# An antibody Fv against a DUF1569 protein

The target was a DUF1569 domain-containing protein from Acidobacteriaceae.

Target sequence: MRNLFEAAAVEEVKRRIARLRPDSERLWGEMSPAQALAHLSAQFEMIAGRTFPPRSMPGRLFGRLAKSILMSEKPIRRNMPTDKELIVNDDRDFDTERQKLQGMIDCFAENGPAGCTKHPHSFLGPLTPEEWARLMYKHVDHHLQQFGV

Starting Fv, numbered sequentially along each chain: VH: EVQLQESGPSLVKPSQTLSLTCSVTGDSVTIYLWSWIRKFPGNKLEYMGYIDYLGVTNYHPSLKSRISITRDTSKNQYYLQLNSVTTEDTATYYCASLWQGVWGAGTTVTVSS VL: DIVLTQSPATLSVTPGDSVSLSCRASQSISTSLHWYQQKSHESPRLLIKYATSLVSGIPSRFSGSGSGTDFTLSINSVETEDFGMYFCQQNSEFPLTFGGGTKLEIK

Here is the predicted structure of the unmutated complex.
């Protein structure tokens, strides 16, 4: 499975982000392309230790099972729930959000495992740096597929 | 293409503050992660710390009490301050973006009376 | 702190030789190991990211391998422009650390 501690995976997702358009056709969900980019950026901020969403009760009960399934080779299911602090409902400038996300992906790869939060994922519980890198690849890929890129 | 250039004094007296500037061109200092690294006589490299795209810093533990890394987004520059220097701080100082593989040319600073 | 031990300290070769430079980490760092070249009077130049990924613009005679604690930079058929210092660097744990370097010099 690809992860964002691999240079080839970083280059792949950055090329795909560069193909995204403000008006790309949405294949599922309700976010605009700009909102999806902002949503992903918020997740990178959490992994960098900038936000600390609390553990959810469903995550305490089902997080280990969900982690095993989410970390498998299978894609993330469409319309999976997201943390409230990661929800983006407002209008966003597409070009600004695209540039921000591409920079954050580069920063994540440069910081490497050393830059990963030690705070547990609100739903999935504690993650290793490698599990964070896998999760982030899958999340970026999921939203890129959401818009056909 | 990103380019980095260090500037500052080449000679600093013991107990003074070393202040260096890194001028960034080709990209904004508000993107990526911007580092300071130094190379001692004898070719030993030490990672000193960084300032990231949000302005958040992280410093080598041995320097934490006397180092400060800051930025000025209007000038597209970031800075190193190292307080209370000794002769052991004599080194070539580099600013860098490690993932981009871009380093400044380096500036040699001698700490001497 | 993670210590990176590079060996040999100096490697004397003739252009055309193939060489391997070693970097050993004091604990497992998976593939979070990067290689730099620094020639005299130049700034460091990134060669390899994450143990094996060759940076765009770096000649294909350079390659990297290894994981865990033992890593190798290989140069197939050394050219005269390849002489200089080589450093490994890890980003598995903060503080980021560099190896002591290997000097590649002409025999």
């Amino acid at each position: 499975m690809r992860n964002l501690f691999e240079a080839a995976a970083v280059e792949e997702v950055k090329r795909r982000i560069a193909r995204l358009r403000p008006d790309s056709e949405r294949l599922w969900g309700e976010m605009s392309p700009a909102q999806a980019l902002a949503h992903l950026s918020a997740q990178f901020e959490m992994i960098a230790g900038r936000t600390f969403p609390p553990r959810s009760m469903p995550g305490r009960l089902f997080g280990r099972l969900a982690k095993s399934i989410l970390m498998s080779e299978k894609p993330i299911r469409r319309n999976m729930p997201t943390d409230k602090e990661l929800i983006v409902n407002d209008d966003r400038d597409f070009d600004t959000e695209r540039q921000k996300l591409q920079g954050m992906i580069d920063c994540f790869a440069e910081n490497g495992p050393a830059g990963c939060t030690k705070h547990p994922h609100s739903f999935l519980g504690p993650l290793t740096p490698e599990e964070w890198a896998r999760l982030m690849y899958k999340h970026v890929d999921h939203h890129l597929q959401q818009f056909g890129v | 293409e990103v380019q980095l250039q260090e500037s500052g004094p080449s000679l600093v007296k013991p107990s003074q503050t070393l202040s260096l500037t890194c001028s960034v061109t080709g990209d904004s200092v508000t993107i990526y992660l911007w580092s300071w690294i130094r190379k001692f006589p004898g070719n030993k490299l030490e990672y000193m710390g960084y300032i990231d795209y949000l302005g958040v810093t992280n410093y080598h533990p041995s320097l934490k009490s006397r180092i400060s890394i800051t930025r000025d987004t209007s000038k597209n520059q970031y800075y190193l301050q190292l307080n209370s220097v000794t002769t052991e701080d004599t080194a070539t100082y580099y600013c860098a973006s490690l993932w981009q593989g871009v380093w400044g040319a380096g500036t040699t600073v001698t700490v001497s009376s | 702190d993670i210590v990176l031990t590079q060996s040999p300290a100096t490697l004397s070769v003739t252009p055309g030789d193939s060489v391997s430079l070693s970097c050993r980490a004091s604990q497992s760092i998976s593939t979070s190991l990067h290689w730099y070249q620094q020639k005299s009077h130049e700034s460091p130049r990134l060669l390899i990211k994450y143990a094996t990924s060759l940076v765009s613009g770096i000649p294909s005679r350079f390659s990297g391998s290894g994981s865990g604690t033992d890593f190798t930079l290989s140069i197939n058929s050394v050219e005269t422009e390849d002489f200089g210092m080589y450093f490994c660097q890890q980003n598995s744990e903060f503080p980021l650390t560099f190896g002591g370097g290997t000097k590649l010099e002409i025999k």

All structures and outcomes were computed rather than measured, with each effect judged by comparing predicted interfaces.

## The loops around target A109 to N111

The first step paired heavy W99I in CDR-H3 with light Y50F in CDR-L2, and scored far below the start. Heavy W99 had lain against target A7, V10, D106, A109 and E110, hydrogen bonding to D106, while light Y50 had bonded to the backbone of target A109. The variant could not be placed reliably. Losing either the broad indole or the tyrosine hydroxyl could have been responsible.

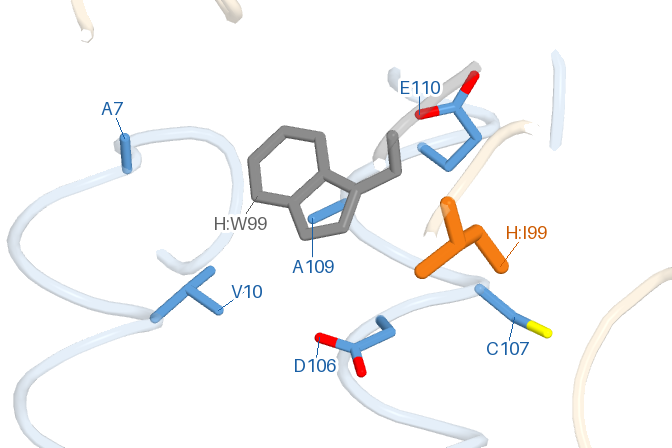
Heavy W99I near target A7, D106 and E110, with the old side chain gray, the new one orange and target residues blue. The close-ups each come from a single predicted structure, whose polar contacts are dashed; some don't hold up in repeat predictions, and the text doesn't count them.

Heavy I31V, light Y50N and light S92F together made a much poorer predicted binder than the start. The original residues had touched target Q99, F5 and A114, respectively, and no dependable pose emerged for their replacements. Asparagine was perhaps too short to stand in for light Y50, which had reached both target F5 and A109.

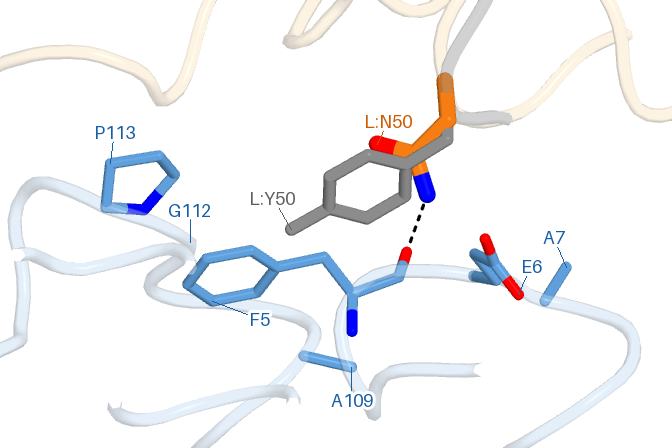
Light Y50N beside target F5, A109 and P113.

Combining heavy I31V, Y50T and L98F was predicted to weaken binding severely. Heavy Y50 had only grazed target N111, whereas heavy L98 had met target E110 through packing and a backbone hydrogen bond. A rigid ring might have crowded that spot, but the new arrangement was too uncertain to tell.

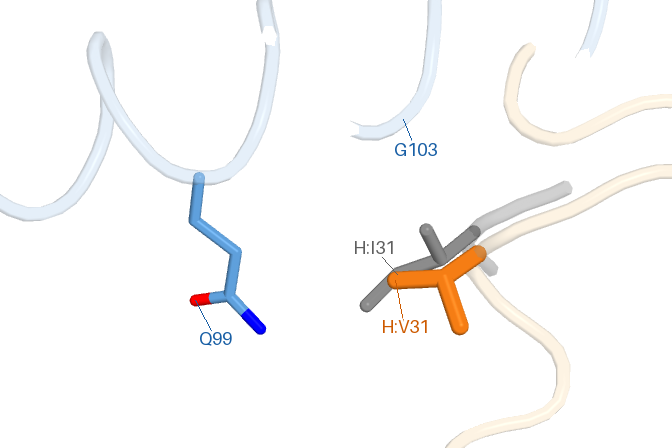
Heavy I31V with target Q99 and G103.

Next came heavy D52Y, heavy L98Y and light N91Y, which greatly underperformed the start in silico. Heavy D52 had formed a salt bridge with target R50, and light N91 had hydrogen bonded to the backbone of target A109 and E110. No trustworthy pose remained, plausibly because bulky tyrosines could not reproduce those close polar contacts.

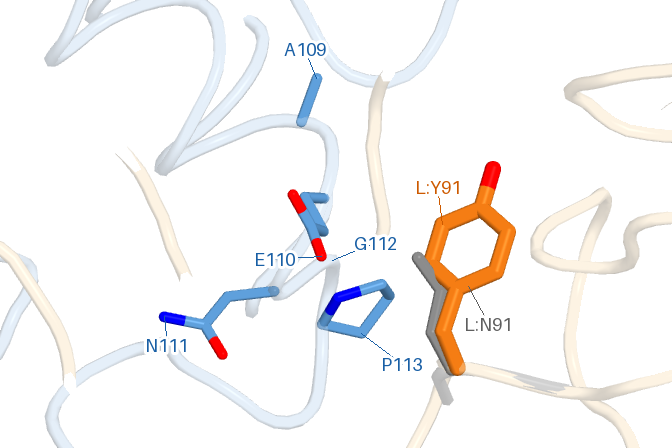
Light N91Y, laid onto the earlier design's pose, beside target A109 to P113.

## The heavy chain facing target R50 and M104

Heavy Y32F and L33H in CDR-H1, with heavy L54F in CDR-H2, were predicted to strengthen binding and gave the best design so far. Heavy F32 settled against target K100, G103 and M104, where tyrosine had met G103 and D106. Heavy H33 kept leucine's contact with target C107 and added hydrogen bonds to E110 and N111, which a leucine side chain cannot make. Heavy F54 reached beyond target R50 to E45 and M104, and its backbone bonded to R50.

Better coverage of the methionine and the new polar pairing probably outweighed the losses, which included the salt bridge from heavy D52. No mutation could be credited alone.

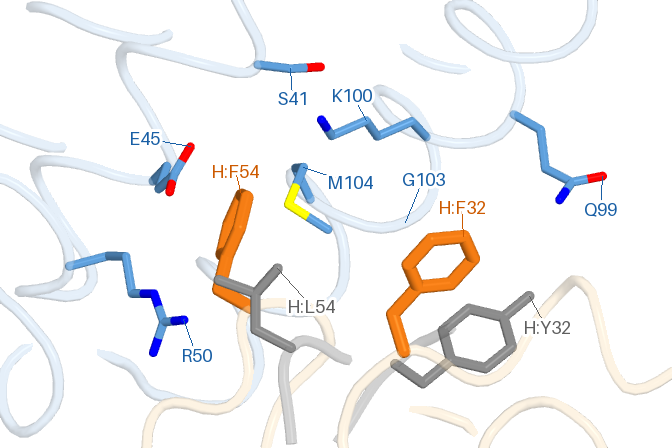
Heavy L54F and Y32F among target E45, R50, K100 and M104.

On that background, heavy V56S and S97N scored far below the best design so far. Heavy S56 traded valine's packing against target R50 for a hydrogen bond, while heavy position 97 stayed at the fringe of target E110. The heavy D52 salt bridge returned, but heavy F54 lost its bond to target R50 and heavy F32 left target K100. This suggested that nonpolar contact along the arginine mattered more than additional polar partners.

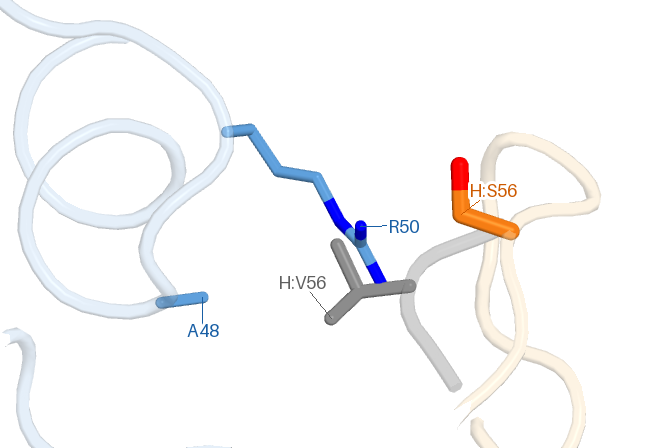
Heavy V56S next to target A48 and R50.

The step combining heavy D52Y, heavy F54W and light L96K was predicted to be very harmful. Heavy D52 had by then rested against target C107, heavy F54 had spanned target E45, R50 and M104, and light L96 had brushed target A114. With no reliable structure, oversized rings and a poorly accommodated lysine charge were both possible causes.

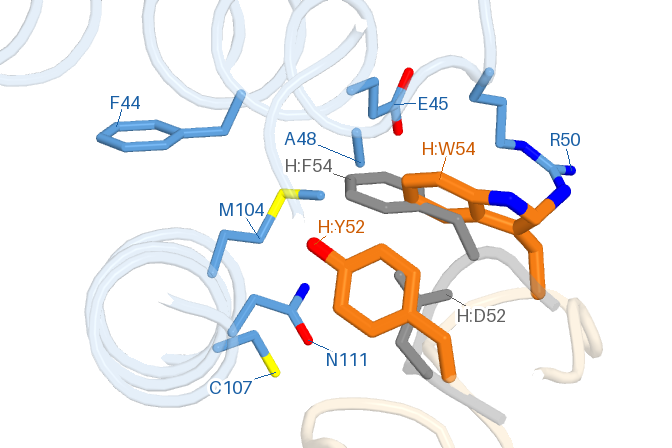
Heavy F54W and D52Y with target E45, R50, M104 and C107.

## CDR-H3, CDR-L3 and their neighbours at target E110 to A114

Heavy L98I with light L96Y outperformed the best design so far in silico, and both were carried forward. Where leucine had scarcely reached target A114, light Y96 packed against N111 and A114 and hydrogen bonded to the N111 backbone. Heavy I98 largely withdrew from target E110, and heavy W99 lost target A7 and V10. The tyrosine, long enough to bring a hydroxyl to the target's main chain, seemed the likelier contributor, although it was not tested alone.

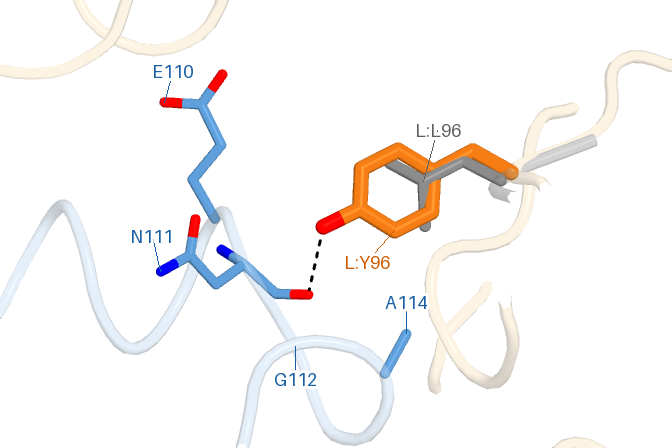
Light L96Y beside target N111 and A114.

Heavy V29H, heavy W99H and light S92A then produced a far poorer predicted binder. Heavy H29 gained a hydrogen bond to target Q99, and light A92 preserved the main-chain bond to target A114. Heavy H99 still met target E110 but no longer covered A109. The smaller ring may have cost more than the added contacts repaid.

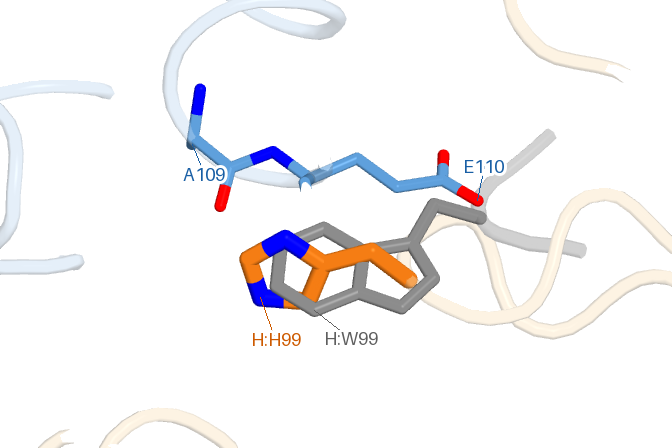
Heavy W99H against target A109 and E110.

A large predicted loss of binding followed heavy Y50G, light S92I and light F94Y. Heavy Y50 had skirted target N111 and G115, while both light residues had met target A114. The variant had no convincing placement. Glycine might have removed support within the Fv, or the added hydroxyl at light position 94 might have fitted poorly.

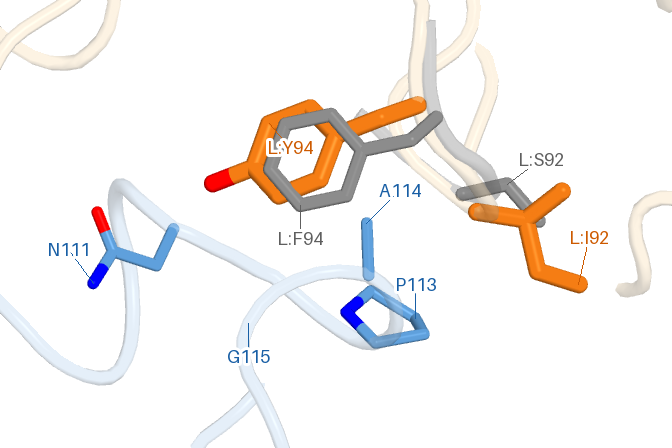
Light S92I and F94Y near target P113, A114 and G115.

Light S92R with light Y96H also scored far below the best design so far. Light R92 kept the backbone bond to target A114, adding contact with P113 and a salt bridge to E130. Light H96, however, lost tyrosine's packing and its bond to target N111. The shorter ring's failure to reach was the more plausible explanation.

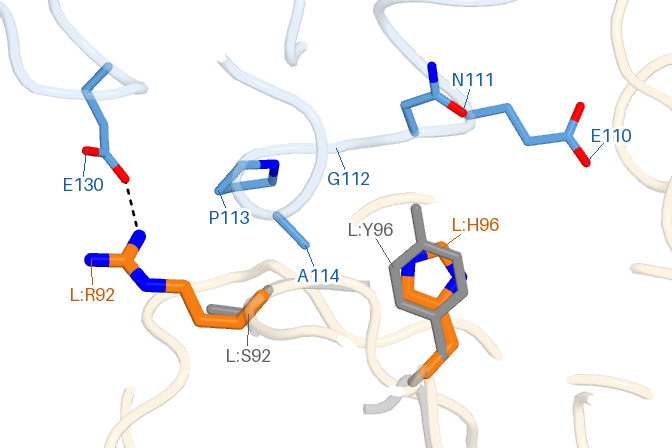
Light Y96H and S92R with target N111, P113, A114 and E130.

Introducing heavy Y50E and light F94D was predicted to be strongly harmful. The original rings had bordered target N111, A114 and G115, and the variant's position was left uncertain. That stretch offers no positive charge, so carboxylates there would probably have shed water with little compensation.

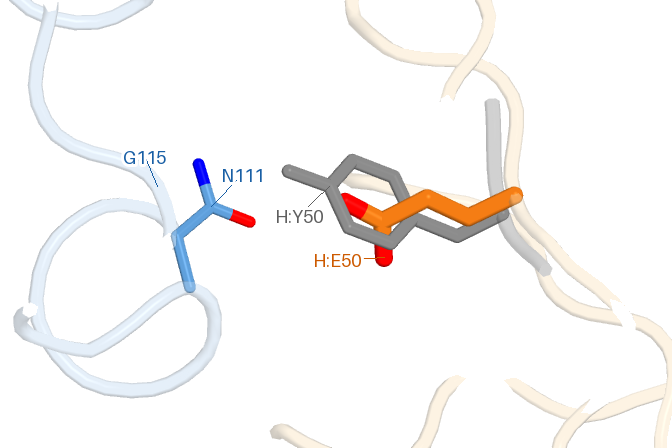
Heavy Y50E, laid onto the earlier design's pose, near target N111 and G115.

## CDR-L2 and the rim of the interface

Heavy V29T, light Y50K and light F94W underperformed by a wide margin in silico. Heavy V29 had been marginal, but light Y50 had covered target F5 and A109, and light F94 had touched target A114. No credible pose was found. Like the earlier replacements of light Y50, lysine lacked the combination of ring and hydroxyl that this site appeared to prefer.

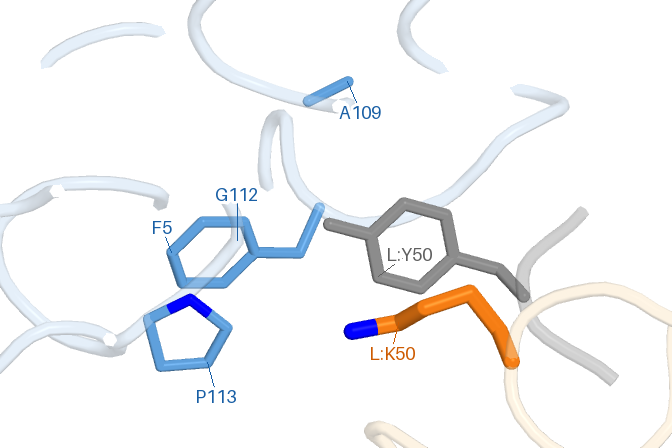
Light Y50K beside target F5 and A109.

Light S53F, S92Y and F94I yielded a better predicted binder, which became the best design so far. In CDR-L2, serine had hardly reached target A7, whereas light F53 lay across A7, A8 and E11, a helical surface where small alanines leave room for a ring. Light Y92 retained the backbone bond to target A114 and added packing against P113, a common aromatic pairing with proline. Light I94 maintained contact with target A114. Either new ring could have supplied the gain.

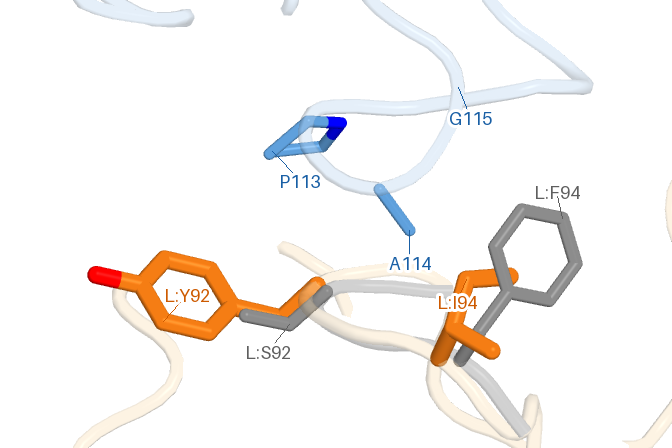
Light S92Y and F94I around target P113, A114 and G115.

Heavy V29Y, heavy T30S and light I94T were predicted to be harmless, scoring about level with the best design so far, and were not kept. Heavy Y29 gained a backbone hydrogen bond to target Q99 where valine had no steady contact, and heavy S30 remained peripheral. Light T94 loosened its contact with target A114. These effects may have been small or may have cancelled.

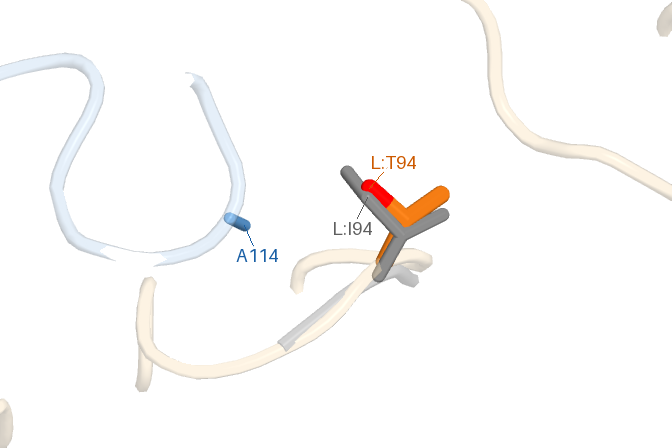
Light I94T next to target A114.

## The whole interface

The overall best design carried heavy Y32F, L33H, L54F and L98I with light S53F, S92Y, F94I and L96Y. It scored far above the start, and its interface was predicted with confidence.

Final sequence: VH: EVQLQESGPSLVKPSQTLSLTCSVTGDSVTIFHWSWIRKFPGNKLEYMGYIDYFGVTNYHPSLKSRISITRDTSKNQYYLQLNSVTTEDTATYYCASIWQGVWGAGTTVTVSS VL: DIVLTQSPATLSVTPGDSVSLSCRASQSISTSLHWYQQKSHESPRLLIKYATFLVSGIPSRFSGSGSGTDFTLSINSVETEDFGMYFCQQNYEIPYTFGGGTKLEIK

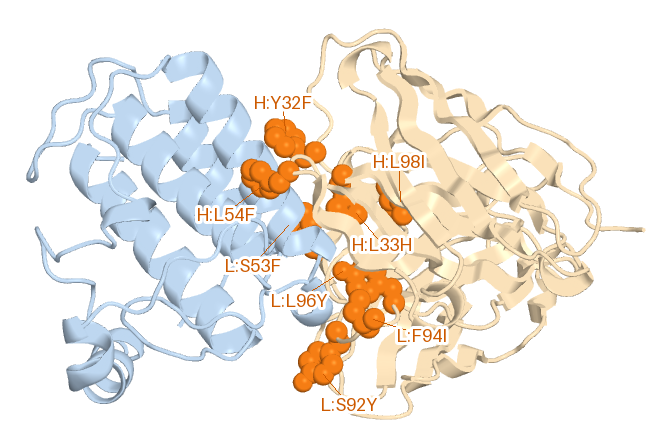
The whole final complex, with the target pale blue, the binder pale orange and side chains that differ from the start as orange spheres.

The predictions favored hydrogen bonds to the target's backbone between A109 and A114, surrounded by aromatic packing. Light Y50, N91 and Y96 supplied side chains suited to those bonds, while heavy H33 bonded to target N111 and heavy W99 covered target A109 and E110. On the flanks, the preferred design placed heavy F32 and F54 around target M104, nonpolar heavy V56 against target R50, light F53 on the helix bearing target A7, and light Y92 over target P113.

Because mutations always came in groups, the cautions remained inferences. The predictions disfavored shrinking heavy W99, replacing light Y96 or either chain's Y50, placing rings at heavy 52, heavy 98 or light 91, and introducing charge at heavy 50, light 94 or light 96. Extra salt bridges did not rescue designs that gave up packing and backbone hydrogen bonds.